Client: A helix leucine within reach of all the nanobody's CDRs marks this site. The target is a domain of unknown function from Eubacteriales, based on an E. rectale gene description.

The target sequence is: MYTEAYKKLERSLTDNITEAQAKLGYSKNTMQFCYPLRTLNHFFNSEWEADEMNKALQEFIDFVAPRFGETRIEYKEHRFCFYLSEAAPTYVHEHKEKNEFIFELIQLLLKPDTSLETVTSFFKEWDKNCVIKEVNNDEFDILITFTDRDDPYYYCFKDEELQIVYHRFLPEDYEDFGF

The starting nanobody is: EVQLVESGGGLVQPGGSLRLSCAASGFTLNSDSVIHWVRRAPGKGEELVARLYVGSGATYYADSVKGRFTISADISKNTAYLQMNSLRVEDTAVYYCARNEVYWDGDYLIVVKAHWGQGTLVTVSS

Co-folded model of the target and the binder:
């Protein structure tokens, strides 16, 4: 029984659905999210190969079916891809199980004239002890993490003259990229 | 030259209606476009009134205007609209349209910084 892992994975999928809906607007469409095997092993605190992970994910699919409806999974190129029916985004939209912070962050980024200063002030409103690091790489200018808020993500931003680049990482995924 | 030009503002009595237009020139509204209507009342900050995701057709409205205002776009005319019904004195403001593009480059969200119109004044007074 991996109920804690199932809850963490459901939360991760729910956060991804919320972010996609904030970015693109809500619509009744299927959705796809893919996770590296290593990331899923982090959720399960395991070192399983794909076959054993697939068995656990089939149980996870049954666990979330009351909320997400039919979900199909496929393993390819070292990743498990979750193909969500329209039921999952509908459930998240209708039951307000979306991550309020993530939704509001995307609304902020969509506002005209948003800057990194606006972004960092927004994070401090949610957690005055959040950590803001200047990073020196080609992909991002800053990395923000929460301290007092139960939010595991690395929030990364780059402010270019004509655009803002944003991505939210699970820490394991960020470290794998070797920034 | 890239421009957004608002029109349709004016003086109207409470309970009346206005239709604001936002005509784009120098670029084409497309499925990656997100259109915003933002208002600024005298002595107040900016309020996002309505948003339209052109690609999906999805909309967002501020609670203060839900059920009264409708955002739309006509791609063939390269123009966005804000239909404002049942107007109230507190709707008095300068209304701005803005447009940015939002798309994914791989897993990364790219938000192209917005172009703004110059605004159109709406006054609701008896």
């Amino acid at each position: 029984m991996y109920t804690e892992a199932y809850k963490k994975l459901e939360r991760s999928l729910t956060d991804n659905i919320t972010e996609a809906q904030a970015k693109l607007g809500y619509s009744k469409n299927t959705m796809q999210f893919c996770y590296p095997l290593r990331t899923l092993n982090h959720f399960f605190n395991s070192e399983w190969e794909a076959d054993e992970m697939n068995k656990a994910l089939q149980e996870f699919i049954d666990f979330v079916a009351p909320r997400f409806g039919e979900t199909r999974i496929e393993y390819k190129e070292h990743r498990f891809c979750f193909y969500l029916s329209e039921a999952a985004p509908t459930y998240v939209h209708e039951h307000k199980e979306k991550n309020e912070f993530i939704f509001e962050l995307i609304q902020l980024l969509l506002k005209p004239d948003t800057s990194l200063e606006t972004v960092t002030s927004f994070f401090k409103e949610w957690d005055k002890n959040c950590v803001i690091k200047e990073v020196n790489n080609d992909e991002f200018d800053i990395l923000i993490t929460f301290t007092d808020r139960d939010d595991p993500y690395y929030y990364c931003f780059k402010d270019e003259e004509l655009q803002i680049v944003y991505h939210r990482f699970l820490p394991e995924d960020y470290e794998d990229f070797g920034f | 030259e890239v421009q957004l030009v608002e029109s349709g503002g004016g003086l109207v009595q409470p309970g009346g209606s206005l239709r604001l237009s936002c005509a784009a020139s120098g670029f084409t509204l497309n499925s990656d476009s997100v259109i915003h209507w933002v208002r600024r009342a005298p002595g107040k900050g900016e309020e996002l009134v309505a948003r339209l995701y052109v690609g999906s057709g999805a909309t967002y409205y501020a609670d203060s205007v839900k059920g009264r205002f409708t955002i739309s776009a006509d791609i063939s005319k390269n123009t966005a609209y804000l239909q404002m019904n049942s107007l109230r004195v507190e709707d008095t403001a300068v209304y701005y349209c803005a447009r940015n593009e939002v798309y994914w480059d791989g897993d990364y969200l790219i938000v192209v910084k917005a172009h703004w119109g110059q605004g159109t004044l709406v006054t609701v007074s008896s």

How do they fit together?

Consultant: That leucine is target L110, met by binder H36, R51, Y53, N100 and V102. CDR2 also covers target A22 to G25, while CDR3 makes backbone hydrogen bonds along target L162 to H167. Numbering is sequential along each chain and follows no antibody scheme. Every structure and effect here comes from a computed assessment of the interface, and none is measured.

Client: What does K113I do in CDR3?

Consultant: It ranks worse than the start, our incumbent. Binder K113 forms a salt bridge with target D159, hydrogen bonds to the backbones of E160 and L162, and lies against L162 to I164. Isoleucine has no charge to offer, a likely cause, though this design cannot be placed reliably.

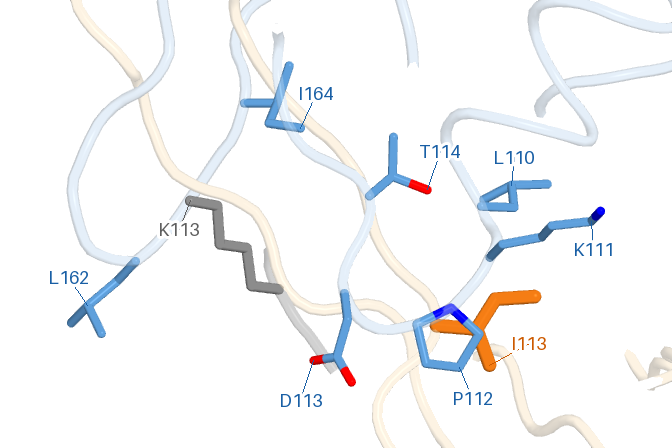
K113I is laid onto the earlier pose near target T114, L162 and I164, with the old side chain gray, the new one orange and target residues blue. Each close-up shows one of several predicted models, with close polar atoms joined by dashes; the text goes by what most predictions agree on, which may be fewer bonds.

Client: And an aromatic ring there, K113F?

Consultant: This too is a poorer predicted binder than the incumbent. Its contacts are uncertain, but a larger nonpolar surface apparently cannot replace the pairing with target D159.

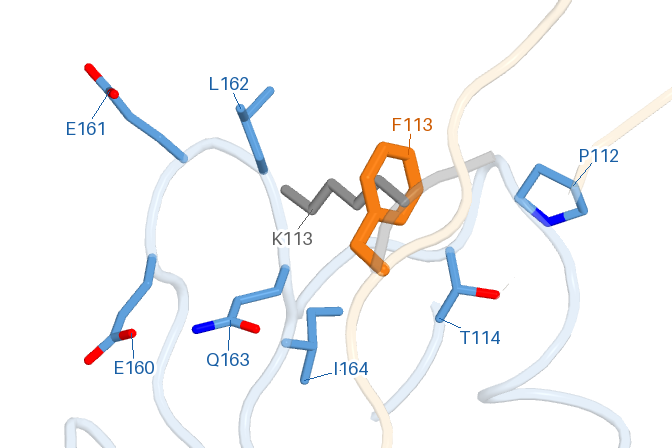
K113F is shown with target E160, E161 and L162.

Client: How about K113M?

Consultant: The change is computed to be unfavorable, and no dependable pose emerges. Methionine is long and flexible like lysine, which suggests that what is missed is the charged tip.

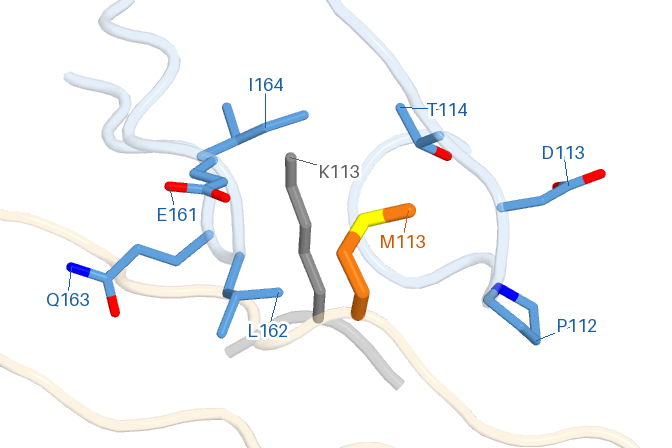
K113M appears beside target T114, L162 and Q163.

Client: What happens with Y53K in CDR2?

Consultant: It ranks far worse. Binder Y53 rests on target K23, L24, G25 and L110 and hydrogen bonds to the A22 backbone. The new arrangement is unresolved, but a positive charge beside target K23 would plausibly be repelled.

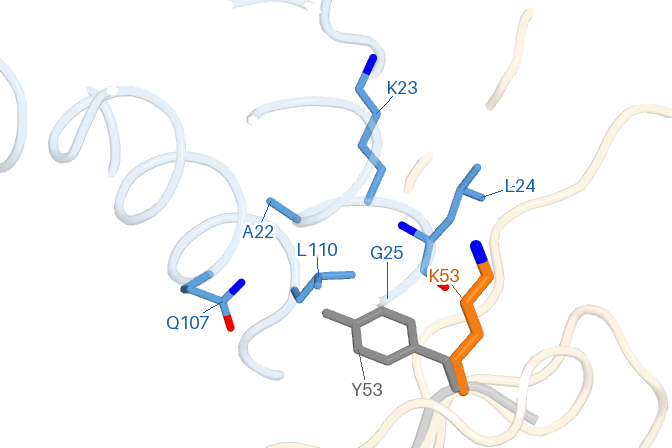
Y53K is overlaid on the earlier pose among target K23, L24 and L110.

Client: What about V102D in CDR3?

Consultant: It is predicted to be strongly deleterious. Binder V102 makes a nonpolar contact with target L110. Aspartate would have to shed water to sit against that leucine, a probable cost, although there is no trustworthy pose to confirm it.

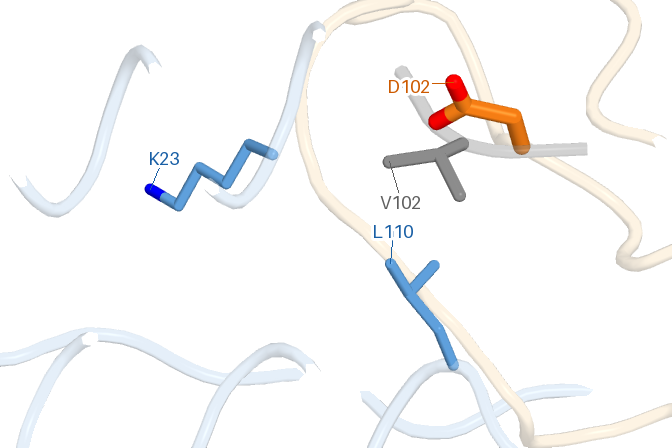
V102D is set onto the earlier pose with target K23 and L110.

Client: How does K113Y fare?

Consultant: Worse than the incumbent in the ranking, and its placement is uncertain. Tyrosine can donate a hydrogen bond, but like the other uncharged replacements it cannot form a salt bridge with target D159.

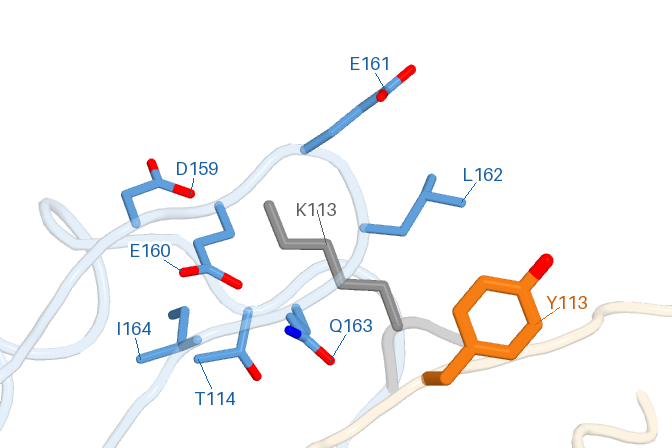
K113Y is drawn with target D159, E160 and L162.

Client: And Y53R?

Consultant: That design is a far poorer predicted binder, with no reliable geometry to inspect. Arginine, like lysine, replaces a ring lying on target L24 and L110 with a cation near target K23, so the same mismatch may apply.

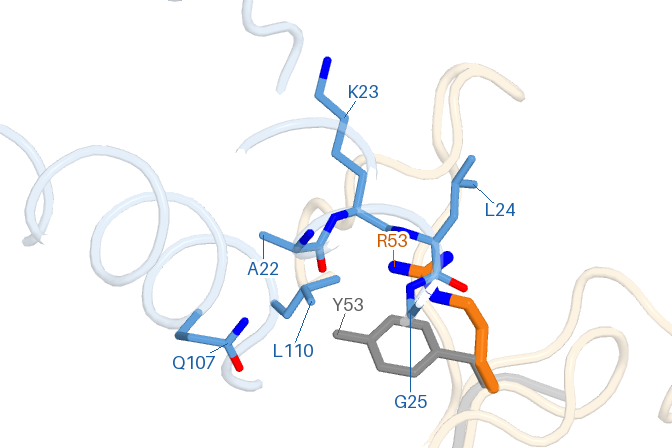
Y53R is laid onto the earlier pose near target K23, Q107 and L110.

Client: What comes of Y108A in CDR3?

Consultant: It is predicted to be neutral, so the incumbent stays. Binder Y108 lies against target F140, V165 and H167. Alanine gives up that packing and makes a hydrogen bond to H167 through its own backbone. Elsewhere, binder H36 gains contact with target P112 and binder K113 loses target I164. The ring seems dispensable despite its contacts.

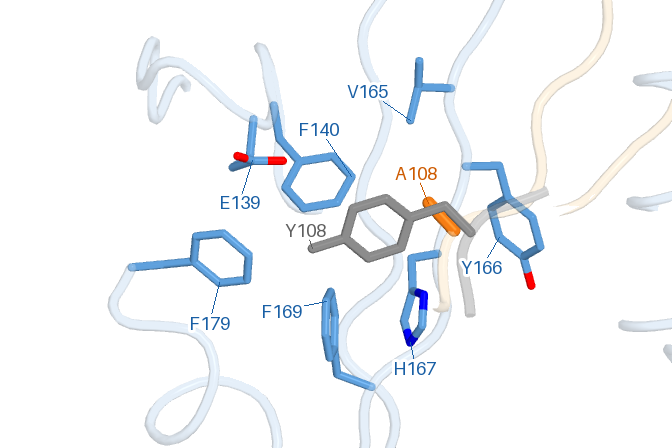
Y108A is shown with target F140, V165 and H167.

Client: What about A114M, further along CDR3?

Consultant: This change is predicted to be harmful. Binder A114 sits against target P112, and there may be too little room for methionine. Without a dependable pose, crowding remains an inference.

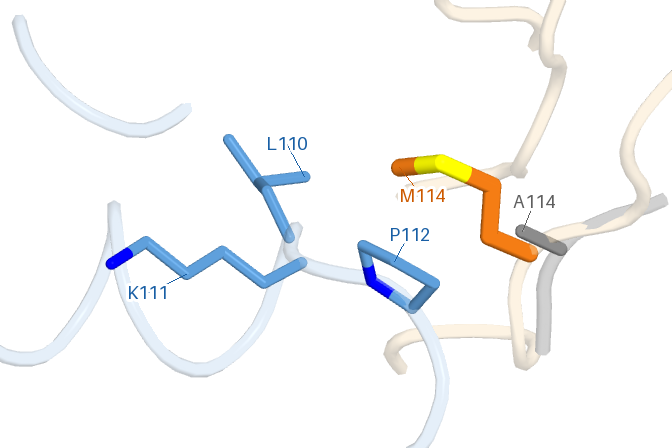
A114M appears beside target L110, K111 and P112.

Client: How does K113R compare?

Consultant: It ranks better and becomes the incumbent. Arginine keeps the salt bridge with target D159 and the backbone pairing with L162. It hydrogen bonds to the backbones of target T114 and E161 in place of E160, while its packing narrows to L162. Its broad guanidinium group probably suits this loop by keeping the charge and reaching more backbone oxygens.

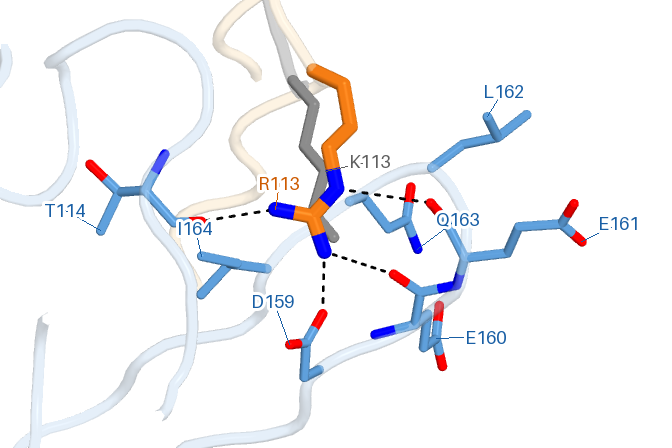
K113R is drawn among target T114, D159, E161 and L162.

Client: With R113 carried forward, what does Y108K do?

Consultant: It is predicted to be harmless, with no real gain, and is not kept. Lysine still touches target F140 and V165, and trades the H167 contact for a salt bridge with target E139. That pair may be too exposed to water to add much. As with alanine, the position looks tolerant.

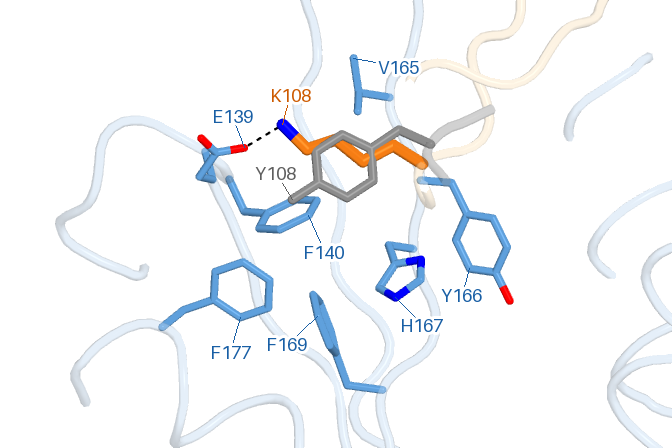
Y108K is shown near target E139, F140 and V165.

Client: And G55E in CDR2?

Consultant: The change is computed to be favorable, and joins K113R in the incumbent. Glycine has no stable contact with the target, whereas glutamate forms a salt bridge with target K23 and leans on L24. Binder S56 also gains packing against target L24, and the binder V102 backbone bonds to target K23. Binder Y53 loses its bond to target A22, and binder W104 its contact with K23. The new charge pair plausibly outweighs those losses.

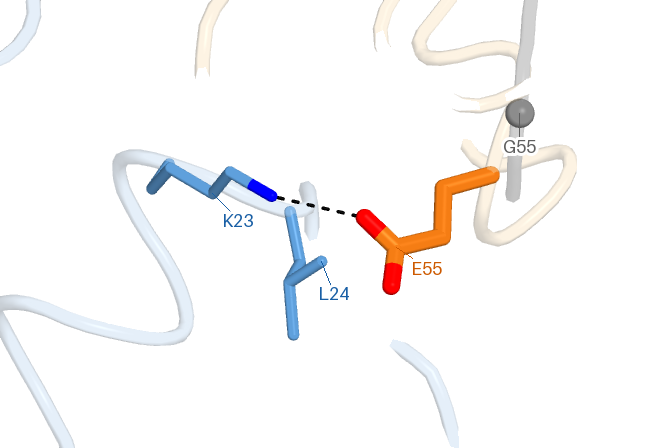
G55E appears with target K23 and L24.

Client: What does Y53I do on that background?

Consultant: It gives a better predicted binder, the new incumbent. Tyrosine at this stage covers target K23, L24, G25 and L110 and hydrogen bonds to Q107; isoleucine only grazes K23 and L110. Binder H36 gains target K111, while binder A58 loses target G25 and binder R113 its bond to target T114. These contacts do not explain the gain. A compact nonpolar residue may simply fit well, without the charge of lysine or arginine.

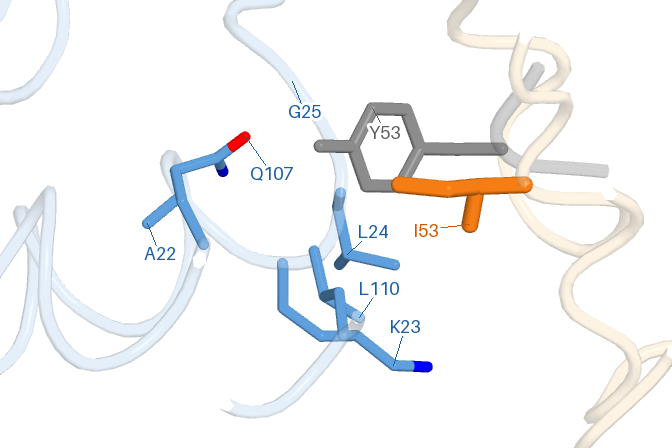
Y53I is drawn among target K23, L24, Q107 and L110.

Client: How about V112Q in CDR3?

Consultant: It is predicted to be beneficial and is carried forward. Both valine and glutamine merely brush target L162 and Q163, and binder R113 loses its bond to the target E161 backbone. The contacts offer no explanation, though a polar side chain may suit a position largely open to water.

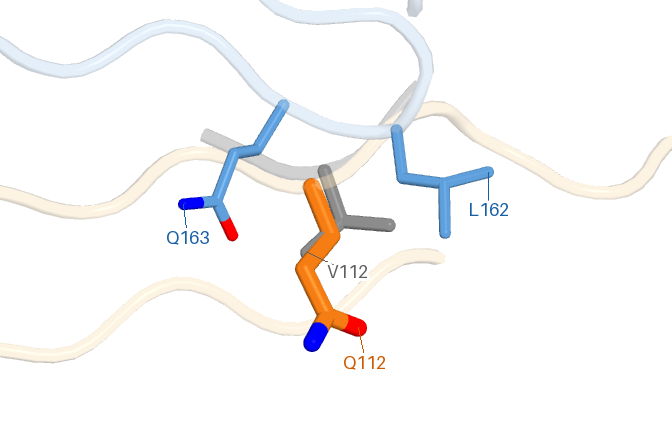
V112Q is shown beside target L162 and Q163.

Client: And Q112Y at the same position?

Consultant: That design ranks far worse than the incumbent. Tyrosine turns a glancing contact into packing and a hydrogen bond with target Q163. Binder L109 also gains target L109, binder V111 packs against target I164, and binder R113 regains target T114. In CDR2, however, I53 loses target L110, and E55 loses both target L24 and the K23 salt bridge. Tightening one side of the interface may pull the other away.

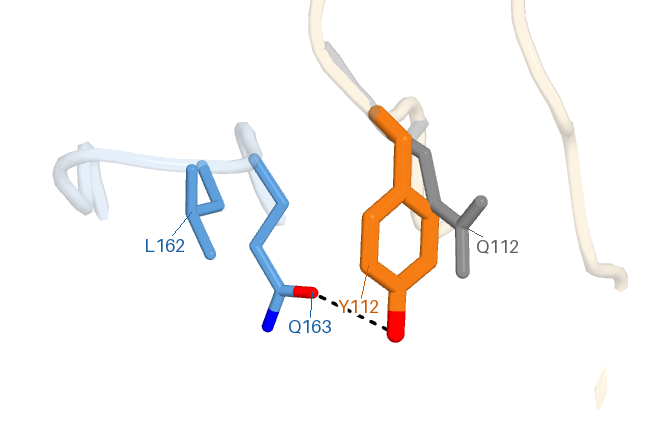
Q112Y appears with target L162 and Q163.

Client: What is the effect of E55Y?

Consultant: It is computed to be unfavorable, so glutamate stays. Tyrosine still rests on target L24 but cannot form the salt bridge with K23. Binder I53 and S56 lose their packing against target L110 and L24 respectively, although binder R113 bonds to the target T114 backbone. This supports the idea that charge matters at binder position 55.

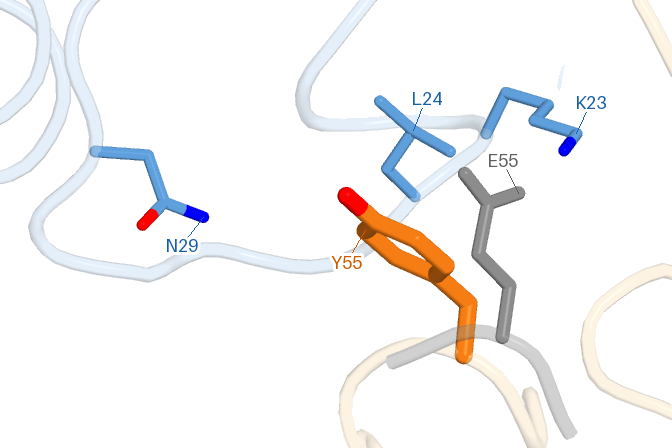
E55Y is drawn with target K23, L24 and N29.

Client: Which design is best overall?

Consultant: Y53I+G55E+V112Q+K113R, which ranks far better than the start and has a confidently predicted interface.

Its sequence is: EVQLVESGGGLVQPGGSLRLSCAASGFTLNSDSVIHWVRRAPGKGEELVARLIVESGATYYADSVKGRFTISADISKNTAYLQMNSLRVEDTAVYYCARNEVYWDGDYLIVQRAHWGQGTLVTVSS

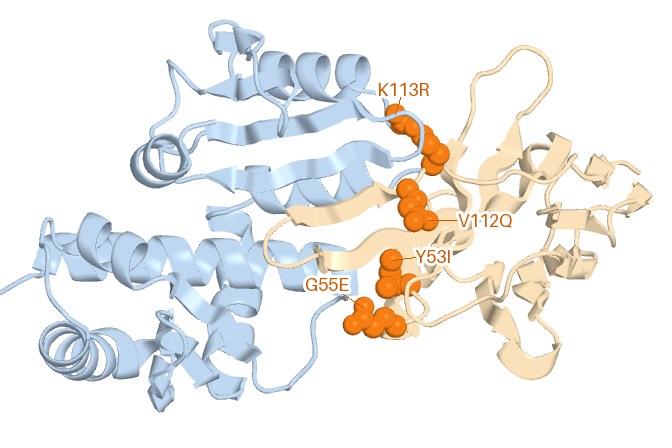
The whole final complex shows the target in pale blue and the binder in pale orange, with side chains that differ from the start as orange spheres.

Client: So what does this target want from a binder?

Consultant: The predictions favor a CDR3 whose residues 109, 111 and 113 pair backbone to backbone with target Y166, I164 and L162, together with matching charges on either side of the site. Binder 113 should be positive for target D159, with arginine ahead of lysine, and binder 55 does best as glutamate, facing target K23. Around target L110, they favor compact nonpolar side chains, isoleucine at binder 53 and valine at 102. Alanine suits binder 114 beside target P112, glutamine is preferred at binder 112, and binder 108 accepts tyrosine, alanine or lysine.

They disfavor uncharged residues at binder 113, positive charge at 53, aspartate at 102, methionine at 114, and tyrosine at 55 or 112. Extra contacts along CDR3 appear to be a poor trade when CDR2 loses its hold on target K23, L24 and L110.